Student: The target is a bacterial cobyrinic acid a,c-diamide synthase.

Target sequence: MNTFIHIYKRFYIMSLKIITFANHKGGVSKTTSTASIGACMARMGKKVLLIDLDGQANLTLYFIPNEDEVQTSIFDSLVDGAPLLVKHIRENLDLVPSSLEMASAEIALTNLLAREQLLSRLLEPVKQNYDYILIDCPPSLGIVTTNAFLAADEIIVPMTPELLPLKGMRMLDSFVSTLQRVKPNLRLGGVFIARFNHRKLNKVVEQAVKSRYETITMQTRIRENIALAESAGSGQSIFEYDPQSNGAKDYQALTEEIISRNQ

Starting nanobody, numbered sequentially along the chain: EVQLVESGGGLVQAGGSLRLSCAASGSISSIRSMGWYRQAPGKQRVVVASINSRGSTYYSNSVKGRFTISRDNAKNTVYLQMNSLKPEDTAVYYCWLLDRSLNSYWGQGTQVTVSS

Folding the sequences together gives this model.
């Protein structure tokens, strides 16, 4: 009895996974995926921290629609050394909010020592509190995204089924390769298609993605679903807003796939 | 190597006061912030208060108005004045230092127990 309890505690403590959701191209459902996967993990009993690094603060506004409730943000921690301000959102789900000042982060961080590693260091005080940390980064390949990648154990890339998805992915692949010189274990851990429908172009793009990324292509795809957009506007997760929607079913399946790959 | 030594913990009645101090020593290059985290029994470690090199302070909502953080730059020492203590303030309090490169350093912790 005591041996099994001790082994279980050690395994649980060592299971923290930090995941960055990234694509340098905007409008690829990155924020919706971060919010939905995080909410799903929390509903499954995982302790989850969401981190919003984007100056548009869409992940923050998703859960905290009243901007007056955000007094300090990730920007204050990166620039002024404030501790991470963690907001409780739902059972097992916490958020570090962003703010508009993050749009100026490239300039503000220029003079800081170790400016590529700031987020990973800021996470140290809070890491032991969570099973998963999910980072929503801006659609750029600058210093903020570098911070998100260097803090992460793996990168998951949502894609929409557009004509030129693989051209943009070559830039992301090169960026990851560059960062592997600093963090050799950094990897592209998953690629999945969001806003999928049954038009021919979607299937052509899906096959191209599967051919390029093989085993890191996730089996689950997220179907186009109006309830996902409506839930974001309502401040509710898809599981609260419309638990029977295709969006809820697809994000449930995707989250289970992500968790099973980390075991 | 940076070393942090806390003092001032103990047992106090609800409504009472305690003053924690934390002295930093060793190879201190540049201090970005100092402060306090706490961990209650069965709970997660959370921030209490911090003060940066320019004197800007942060307080968690649970302690705002009751706790005051201050710093003596000449001594590399941070203080936490804890007034109007409540049983829910019972925790191990850890001194925290953030250097110029955002590396975190921790004290060993000091117990604060507030009896009702």
């Amino acid at each position: 009895m005591n041996t099994f309890i001790h082994i279980y505690k050690r395994f649980y403590i060592m299971s923290l996974k930090i995941i960055t959701f990234a694509n340098h191209k905007g409008g690829v459902s990155k924020t919706t995926s971060t919010a939905s996967i995080g909410a799903c993990m929390a509903r499954m009993g995982k302790k989850v921290l969401l981190i919003d690094l984007d100056g548009q603060a869409n992940l923050t506004l998703y859960f905290i629609p009243n901007e007056d409730e955000v007094q300090t943000s990730i920007f204050d921690s990166l620039v002024d050394g404030a501790p991470l301000l963690v907001k409780h959102i739902r059972e097992n789900l916490d958020l570090v909010p962003s703010s508009l000042e993050m749009a100026s982060a490239e300039i503000a961080l220029t003079n800081l020592l170790a400016r590529e590693q700031l987020l990973s260091r800021l996470l140290e005080p809070v890491k032991q509190n969570y099973d998963y940390i999910l980072i929503d980064c801006p659609p750029s390949l600058g210093i903020v995204t570098t911070n998100a990648f260097l803090a992460a154990d793996e990168i998951i890339v949502p894609m929409t089924p557009e004509l030129l998805p693989l051209k943009g992915m070559r830039m992301l692949d090169s960026f990851v390769s560059t960062l592997q010189r600093v963090k050799p274990n950094l990897r592209l851990g998953g690629v999945f298609i969001a806003r999928f429908n049954h038009r021919k172009l979607n299937k052509v793009v899906e096959q191209a993605v599967k051919s390029r990324y093989e085993t890191i292509t996730m089996q689950t795809r997220i179907r186009e679903n109006i309830a996902l957009a409506e839930s974001a506007g309502s401040g509710q997760s898809i599981f609260e807003y419309d638990p029977q929607s295709n969006g809820a079913k697809d994000y449930q399946a995707l989250t289970e796939e992500i968790i099973s790959r980390n075991q | 190597e940076v070393q942090l030594v806390e003092s001032g913990g103990g047992l106090v009645q609800a409504g009472g006061s305690l003053r924690l101090s934390c002295a930093a020593s060793g190879s201190i290059s540049s201090i970005r912030s100092m402060g306090w985290y706490r961990q209650a029994p069965g709970k997660q470690r959370v921030v209490v208060a911090s003060i940066n090199s320019r004197g800007s302070t942060y307080y968690s909502n649970s302690v705002k108005g009751r706790f005051t953080i201050s710093r003596d730059n000449a001594k590399n020492t941070v203080y936490l004045q804890m007034n109007s203590l409540k049983p829910e303030d019972t925790a191990v309090y850890y001194c925290w230092l953030l250097d110029r490169s955002l590396n975190s350093y921790w004290g060993q912790g000091t117990q604060v127990t507030v009896s009702s």

Tutor: The structures and binding effects discussed here are all computed, not measured.

Student: What does Ser56Lys do to the interaction with the target?

Tutor: It is predicted to tighten it. The binder's Ser56, in CDR2, has no lasting contact, whereas lysine forms salt bridges with Asp76 and Asp80 on a target helix. A long, positive side chain plausibly suits this acidic patch. Lys56 joins the baseline.

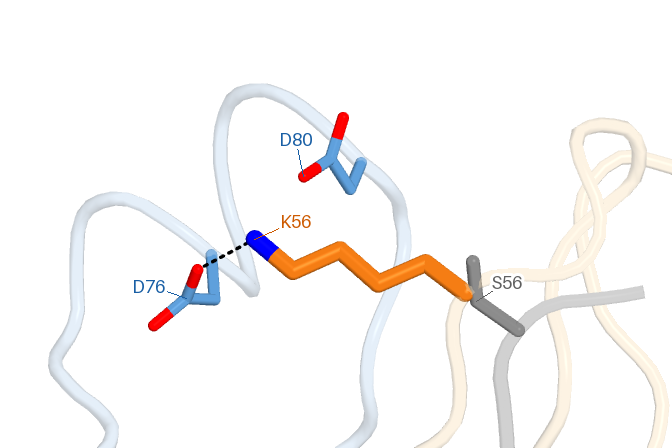
Ser56Lys beside target Asp76 and Asp80, with the old side chain gray, the new one orange and target residues blue. Each close-up shows one of several predicted models, with close polar atoms joined by dashes; the discussion ignores those that don't recur across predictions.

Student: Should Ser101Arg be considered a downgrade from the baseline?

Tutor: No, it is predicted to be a lateral move. This CDR3 position keeps its backbone hydrogen bond to target Arg121, and arginine adds contact with target Leu113 and Ala114. That brings no clear benefit, so serine stays.

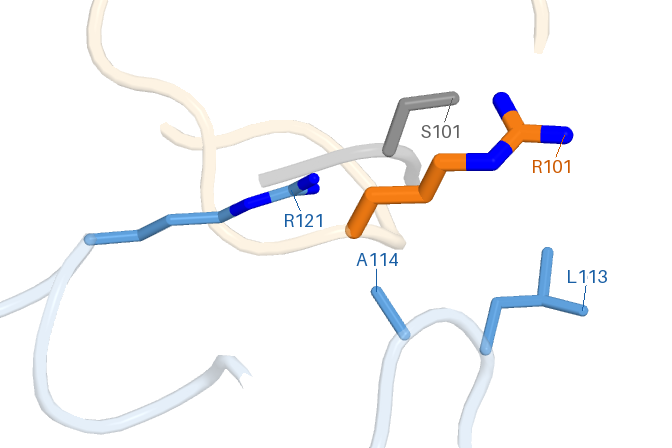
Ser101Arg with target Leu113, Ala114 and Arg121.

Student: Tell me plainly whether Ser101Thr helps or harms binding.

Tutor: It helps, in the prediction. Threonine keeps the backbone bond, rests against target Leu113 and adds a further hydrogen bond to target Arg121. A compact side chain offering both methyl and hydroxyl seems to fit here. The variant comes out ahead even though the binder's Lys56 salt bridges drop out of this model, and Thr101 is carried forward.

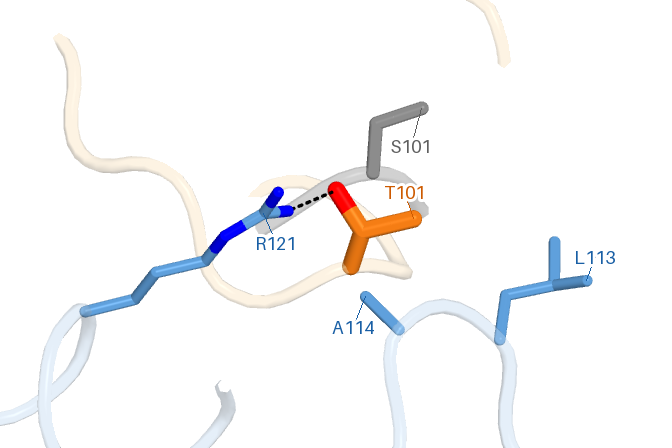
Ser101Thr with target Leu113, Ala114 and Arg121.

Student: My colleague thinks Tyr58Ser binds more poorly than the baseline. Is that true?

Tutor: Yes, predicted binding is far poorer. The CDR2 tyrosine lies against target Thr72, Ala82, Pro83 and Leu85, while serine only grazes Thr72 and Leu85. The binder's Asn52 also loses its hydrogen bond to the backbone of target Asp80. The broad ring is probably needed to cover this loop surface, and we keep it.

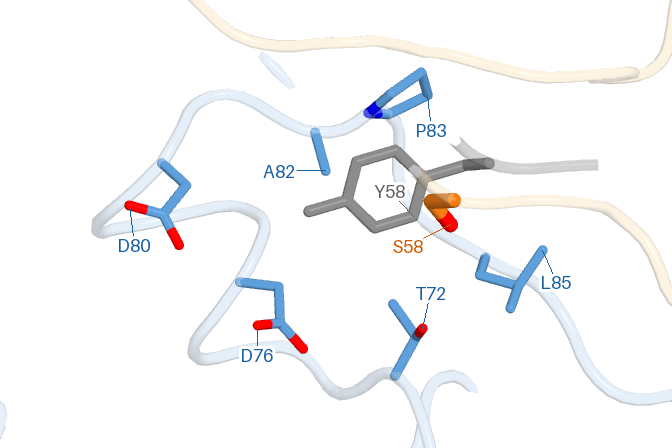
Tyr58Ser with target Thr72, Asp76, Asp80, Ala82, Pro83 and Leu85.

Student: Is Ser33Tyr likely to be harmful?

Tutor: Yes, the predicted harm is large. Ser33, in CDR1, hydrogen-bonds to the backbone of target Gly81. Tyrosine gives that up for contact with target Gly81 and Leu122, which suggests that added surface cannot replace a close polar bond here. Serine stays.

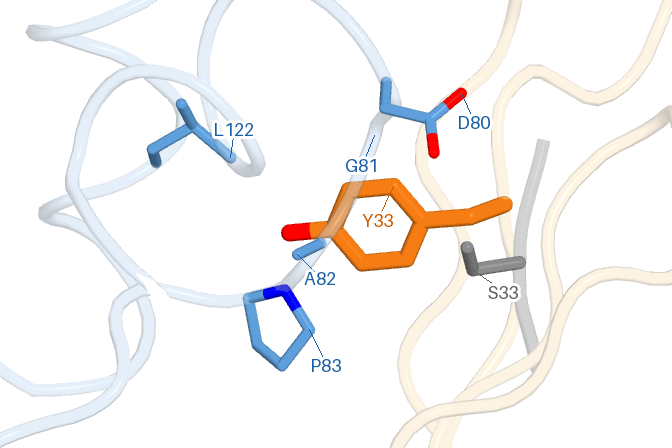
Ser33Tyr with target Asp80, Gly81, Ala82, Pro83 and Leu122.

Student: How does Leu102Phe affect the interaction?

Tutor: The modelled interaction tightens. The CDR3 leucine meets target Leu118 and Leu122; phenylalanine keeps these and also reaches Leu78, Gly81 and Arg121. The larger ring appears to fill this mostly hydrophobic space between helices more fully. The binder's Lys56 salt bridges also reappear. The baseline now carries Ser56Lys + Ser101Thr + Leu102Phe.

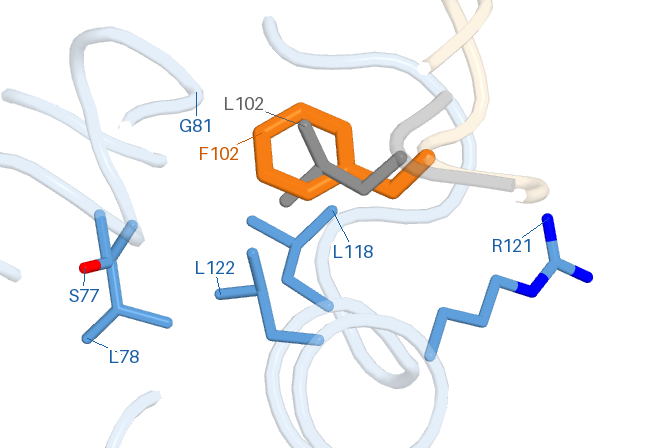
Leu102Phe with target Ser77, Leu78, Gly81, Leu118, Arg121 and Leu122.

Student: Would Ser104Tyr be a downgrade?

Tutor: Yes, a predicted downgrade. Ser104, in CDR3, only brushes target Arg121 and Pro125. Tyrosine settles against Pro125, but the binder's Arg32 loses contact with target Gly81, and its Asn52 loses the bond to target Asp80. The extra bulk may shift how the binder sits, so serine remains.

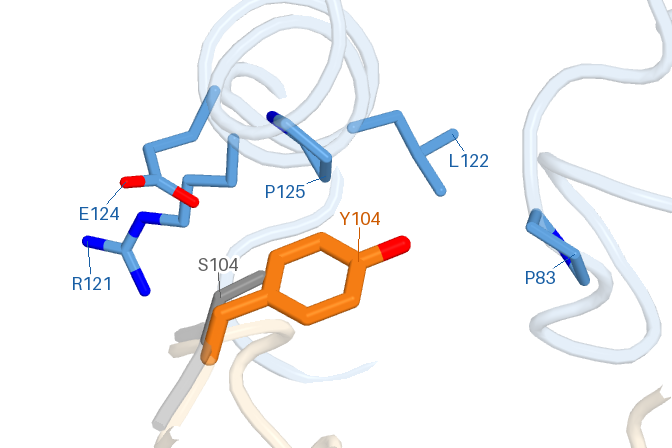
Ser104Tyr with target Pro83, Arg121, Leu122, Glu124 and Pro125.

Student: Does Ser50His help or harm?

Tutor: It harms predicted binding badly. Ser50, in CDR2, sits against target Pro83, and histidine touches Ala82 as well. Again the binder's Arg32 leaves target Gly81 and the Asn52 bond disappears. I infer that there is too little room for a ring against this loop. We keep serine.

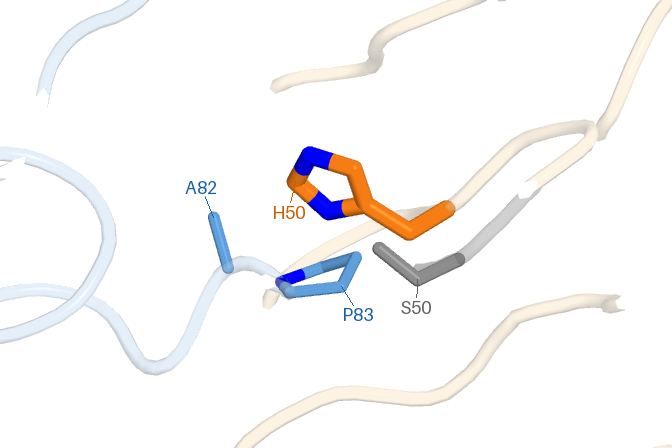
Ser50His with target Ala82 and Pro83.

Student: My colleague expects Ser33Ile to bind more poorly than the baseline. What is your opinion?

Tutor: The prediction agrees, by a wide margin. Isoleucine touches target Gly81, but its side chain cannot hydrogen-bond to the backbone, and the binder's Asn52 bond goes too. Both tyrosine and isoleucine are bulkier than serine and lose its bond, so size, polarity or both may matter. Ser33 stays.

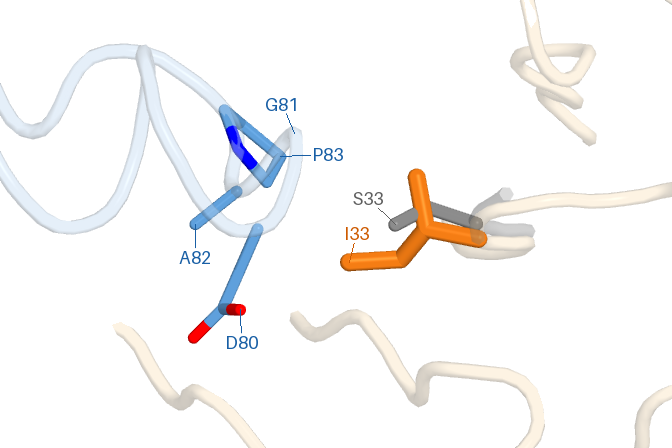
Ser33Ile with target Asp80, Gly81, Ala82 and Pro83.

Student: Is Arg100Leu likely to hurt binding?

Tutor: No, it is predicted to be neutral. The CDR3 arginine leans on target Leu113, while leucine hardly reaches it. Matching one hydrophobic residue with another offers little if they scarcely meet. The baseline is unchanged.

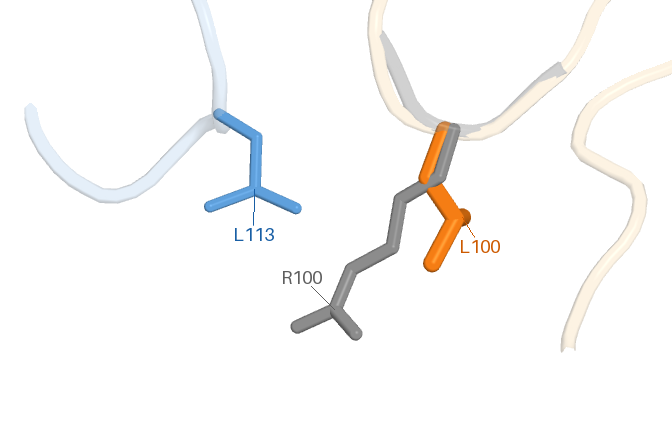
Arg100Leu with target Leu113.

Student: What does Arg100Met do to the interaction?

Tutor: Nothing notable; the predicted interaction holds. Methionine also makes only glancing contact with target Leu113. Together, these variants suggest that neither arginine's charge nor its contact matters much here. Arg100 remains.

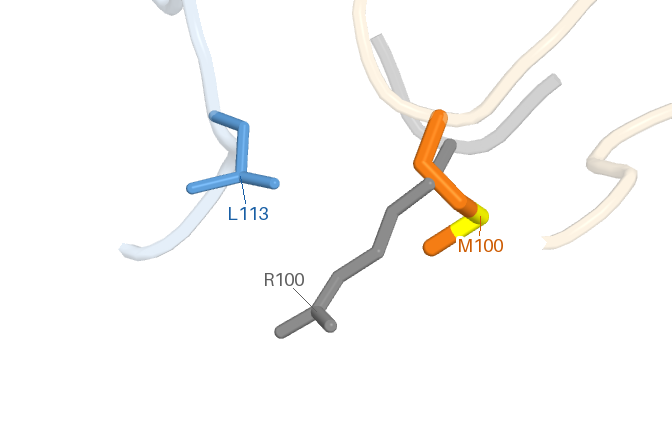
Arg100Met with target Leu113.

Student: Should I count Leu98Met as a downgrade?

Tutor: No, it is computed to be essentially level. Leucine and methionine both lie against target Gly81 from CDR3, so a flexible hydrophobic chain of similar size seems to do the same job. We keep leucine.

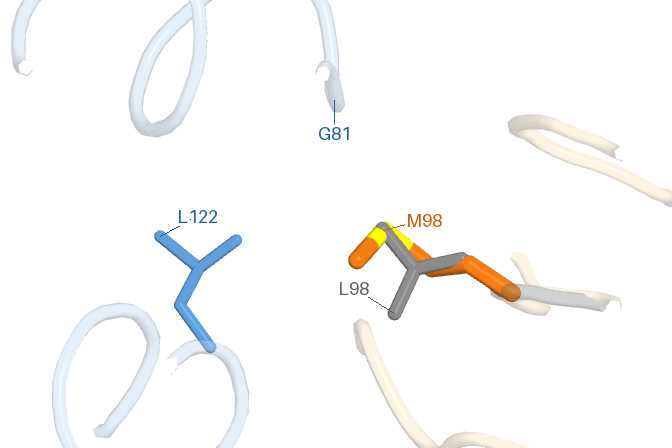
Leu98Met with target Gly81 and Leu122.

Student: Plainly, does Asn103Asp help or harm?

Tutor: Neither, really, in the prediction. The CDR3 asparagine only skims target Arg121, whereas aspartate forms a salt bridge with it. The contacts do not explain the lack of gain, though the cost of drawing charges out of water can offset such a bridge. Asn103 stays.

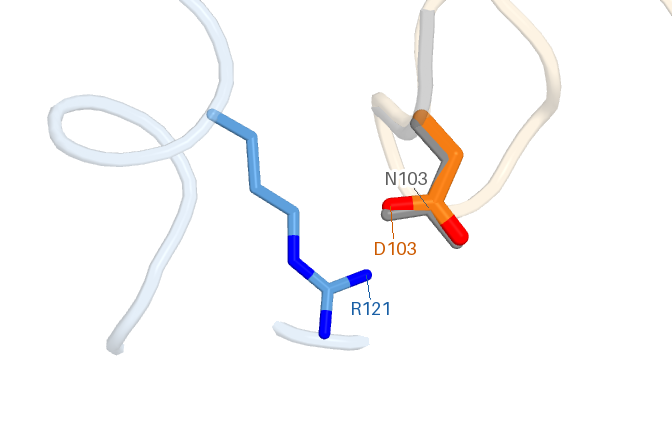
Asn103Asp with target Arg121.

Student: Is my colleague right that Leu98Ile binds more poorly than the baseline?

Tutor: Yes, it is predicted to be weaker. Isoleucine still touches target Gly81, but the binder's Thr101 loses a hydrogen bond to target Arg121, and its Asn52 loses the one to target Asp80. New bonds from CDR1 to the target backbone do not compensate. Isoleucine branches closer to its backbone than leucine or methionine, which may disturb the fit. Leu98 remains.

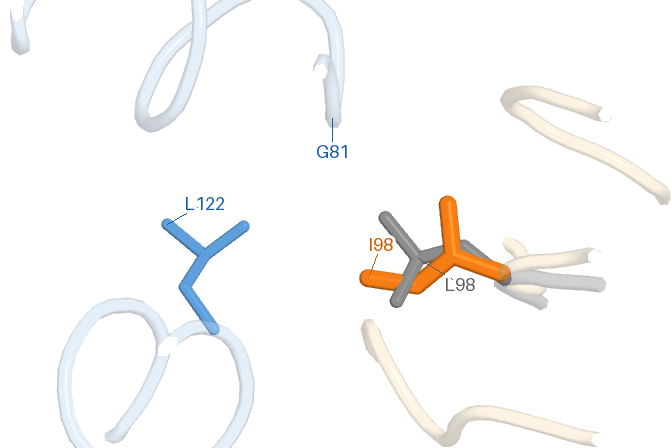
Leu98Ile with target Gly81 and Leu122.

Student: Is Phe102Ile likely to be harmful?

Tutor: Yes, predicted binding falls sharply. Isoleucine retains target Leu118, Arg121 and Leu122 but no longer reaches Leu78 or Gly81. Leucine also falls short of those residues, so the ring's reach probably matters beyond hydrophobicity alone. Phe102 stays.

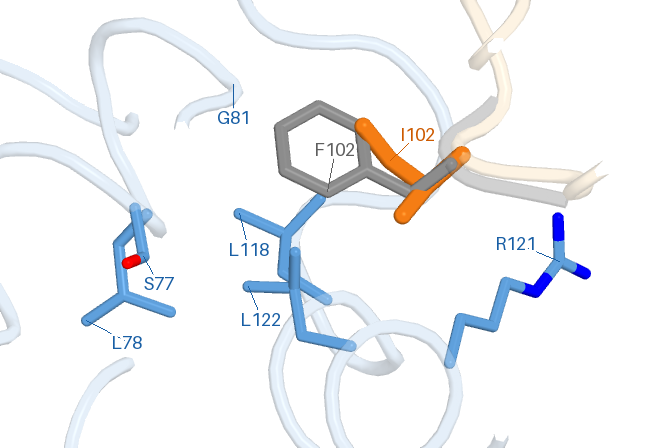
Phe102Ile with target Ser77, Leu78, Gly81, Leu118, Arg121 and Leu122.

Student: Which design is best overall?

Tutor: Ser56Lys + Ser101Thr + Leu102Phe, which is predicted to bind far better than the start, with a confidently modelled interface.

Its sequence is: EVQLVESGGGLVQAGGSLRLSCAASGSISSIRSMGWYRQAPGKQRVVVASINSRGKTYYSNSVKGRFTISRDNAKNTVYLQMNSLKPEDTAVYYCWLLDRTFNSYWGQGTQVTVSS

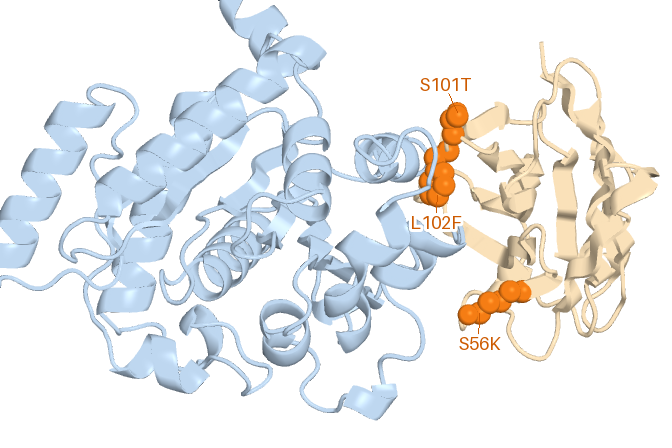
The whole final complex, with the target pale blue, the binder pale orange and the substituted side chains as orange spheres.

Student: What does this target want from a binder?

Tutor: The predictions favor an aromatic ring at binder position 102, among target Leu78, Leu118 and Leu122, and threonine at 101, beside target Leu113 and Arg121. They favor lysine at 56, which joins the binder's Arg54 at the acidic patch of target Asp76 and Asp80. Around the target's loop from Gly81 to Leu85, they favor tyrosine at 58, small serines at 33 and 50, and leucine or methionine at 98.

They disfavor bulk at binder positions 33, 50 and 104, shrinking Tyr58, and isoleucine at 98 or 102. The binder's Asn52 bond to the target Asp80 backbone looks worth preserving, since it vanishes in several variants predicted to be weaker. Positions 100 and 103 tolerate the substitutions tried without benefit, and a new contact alone is no assurance of better predicted binding.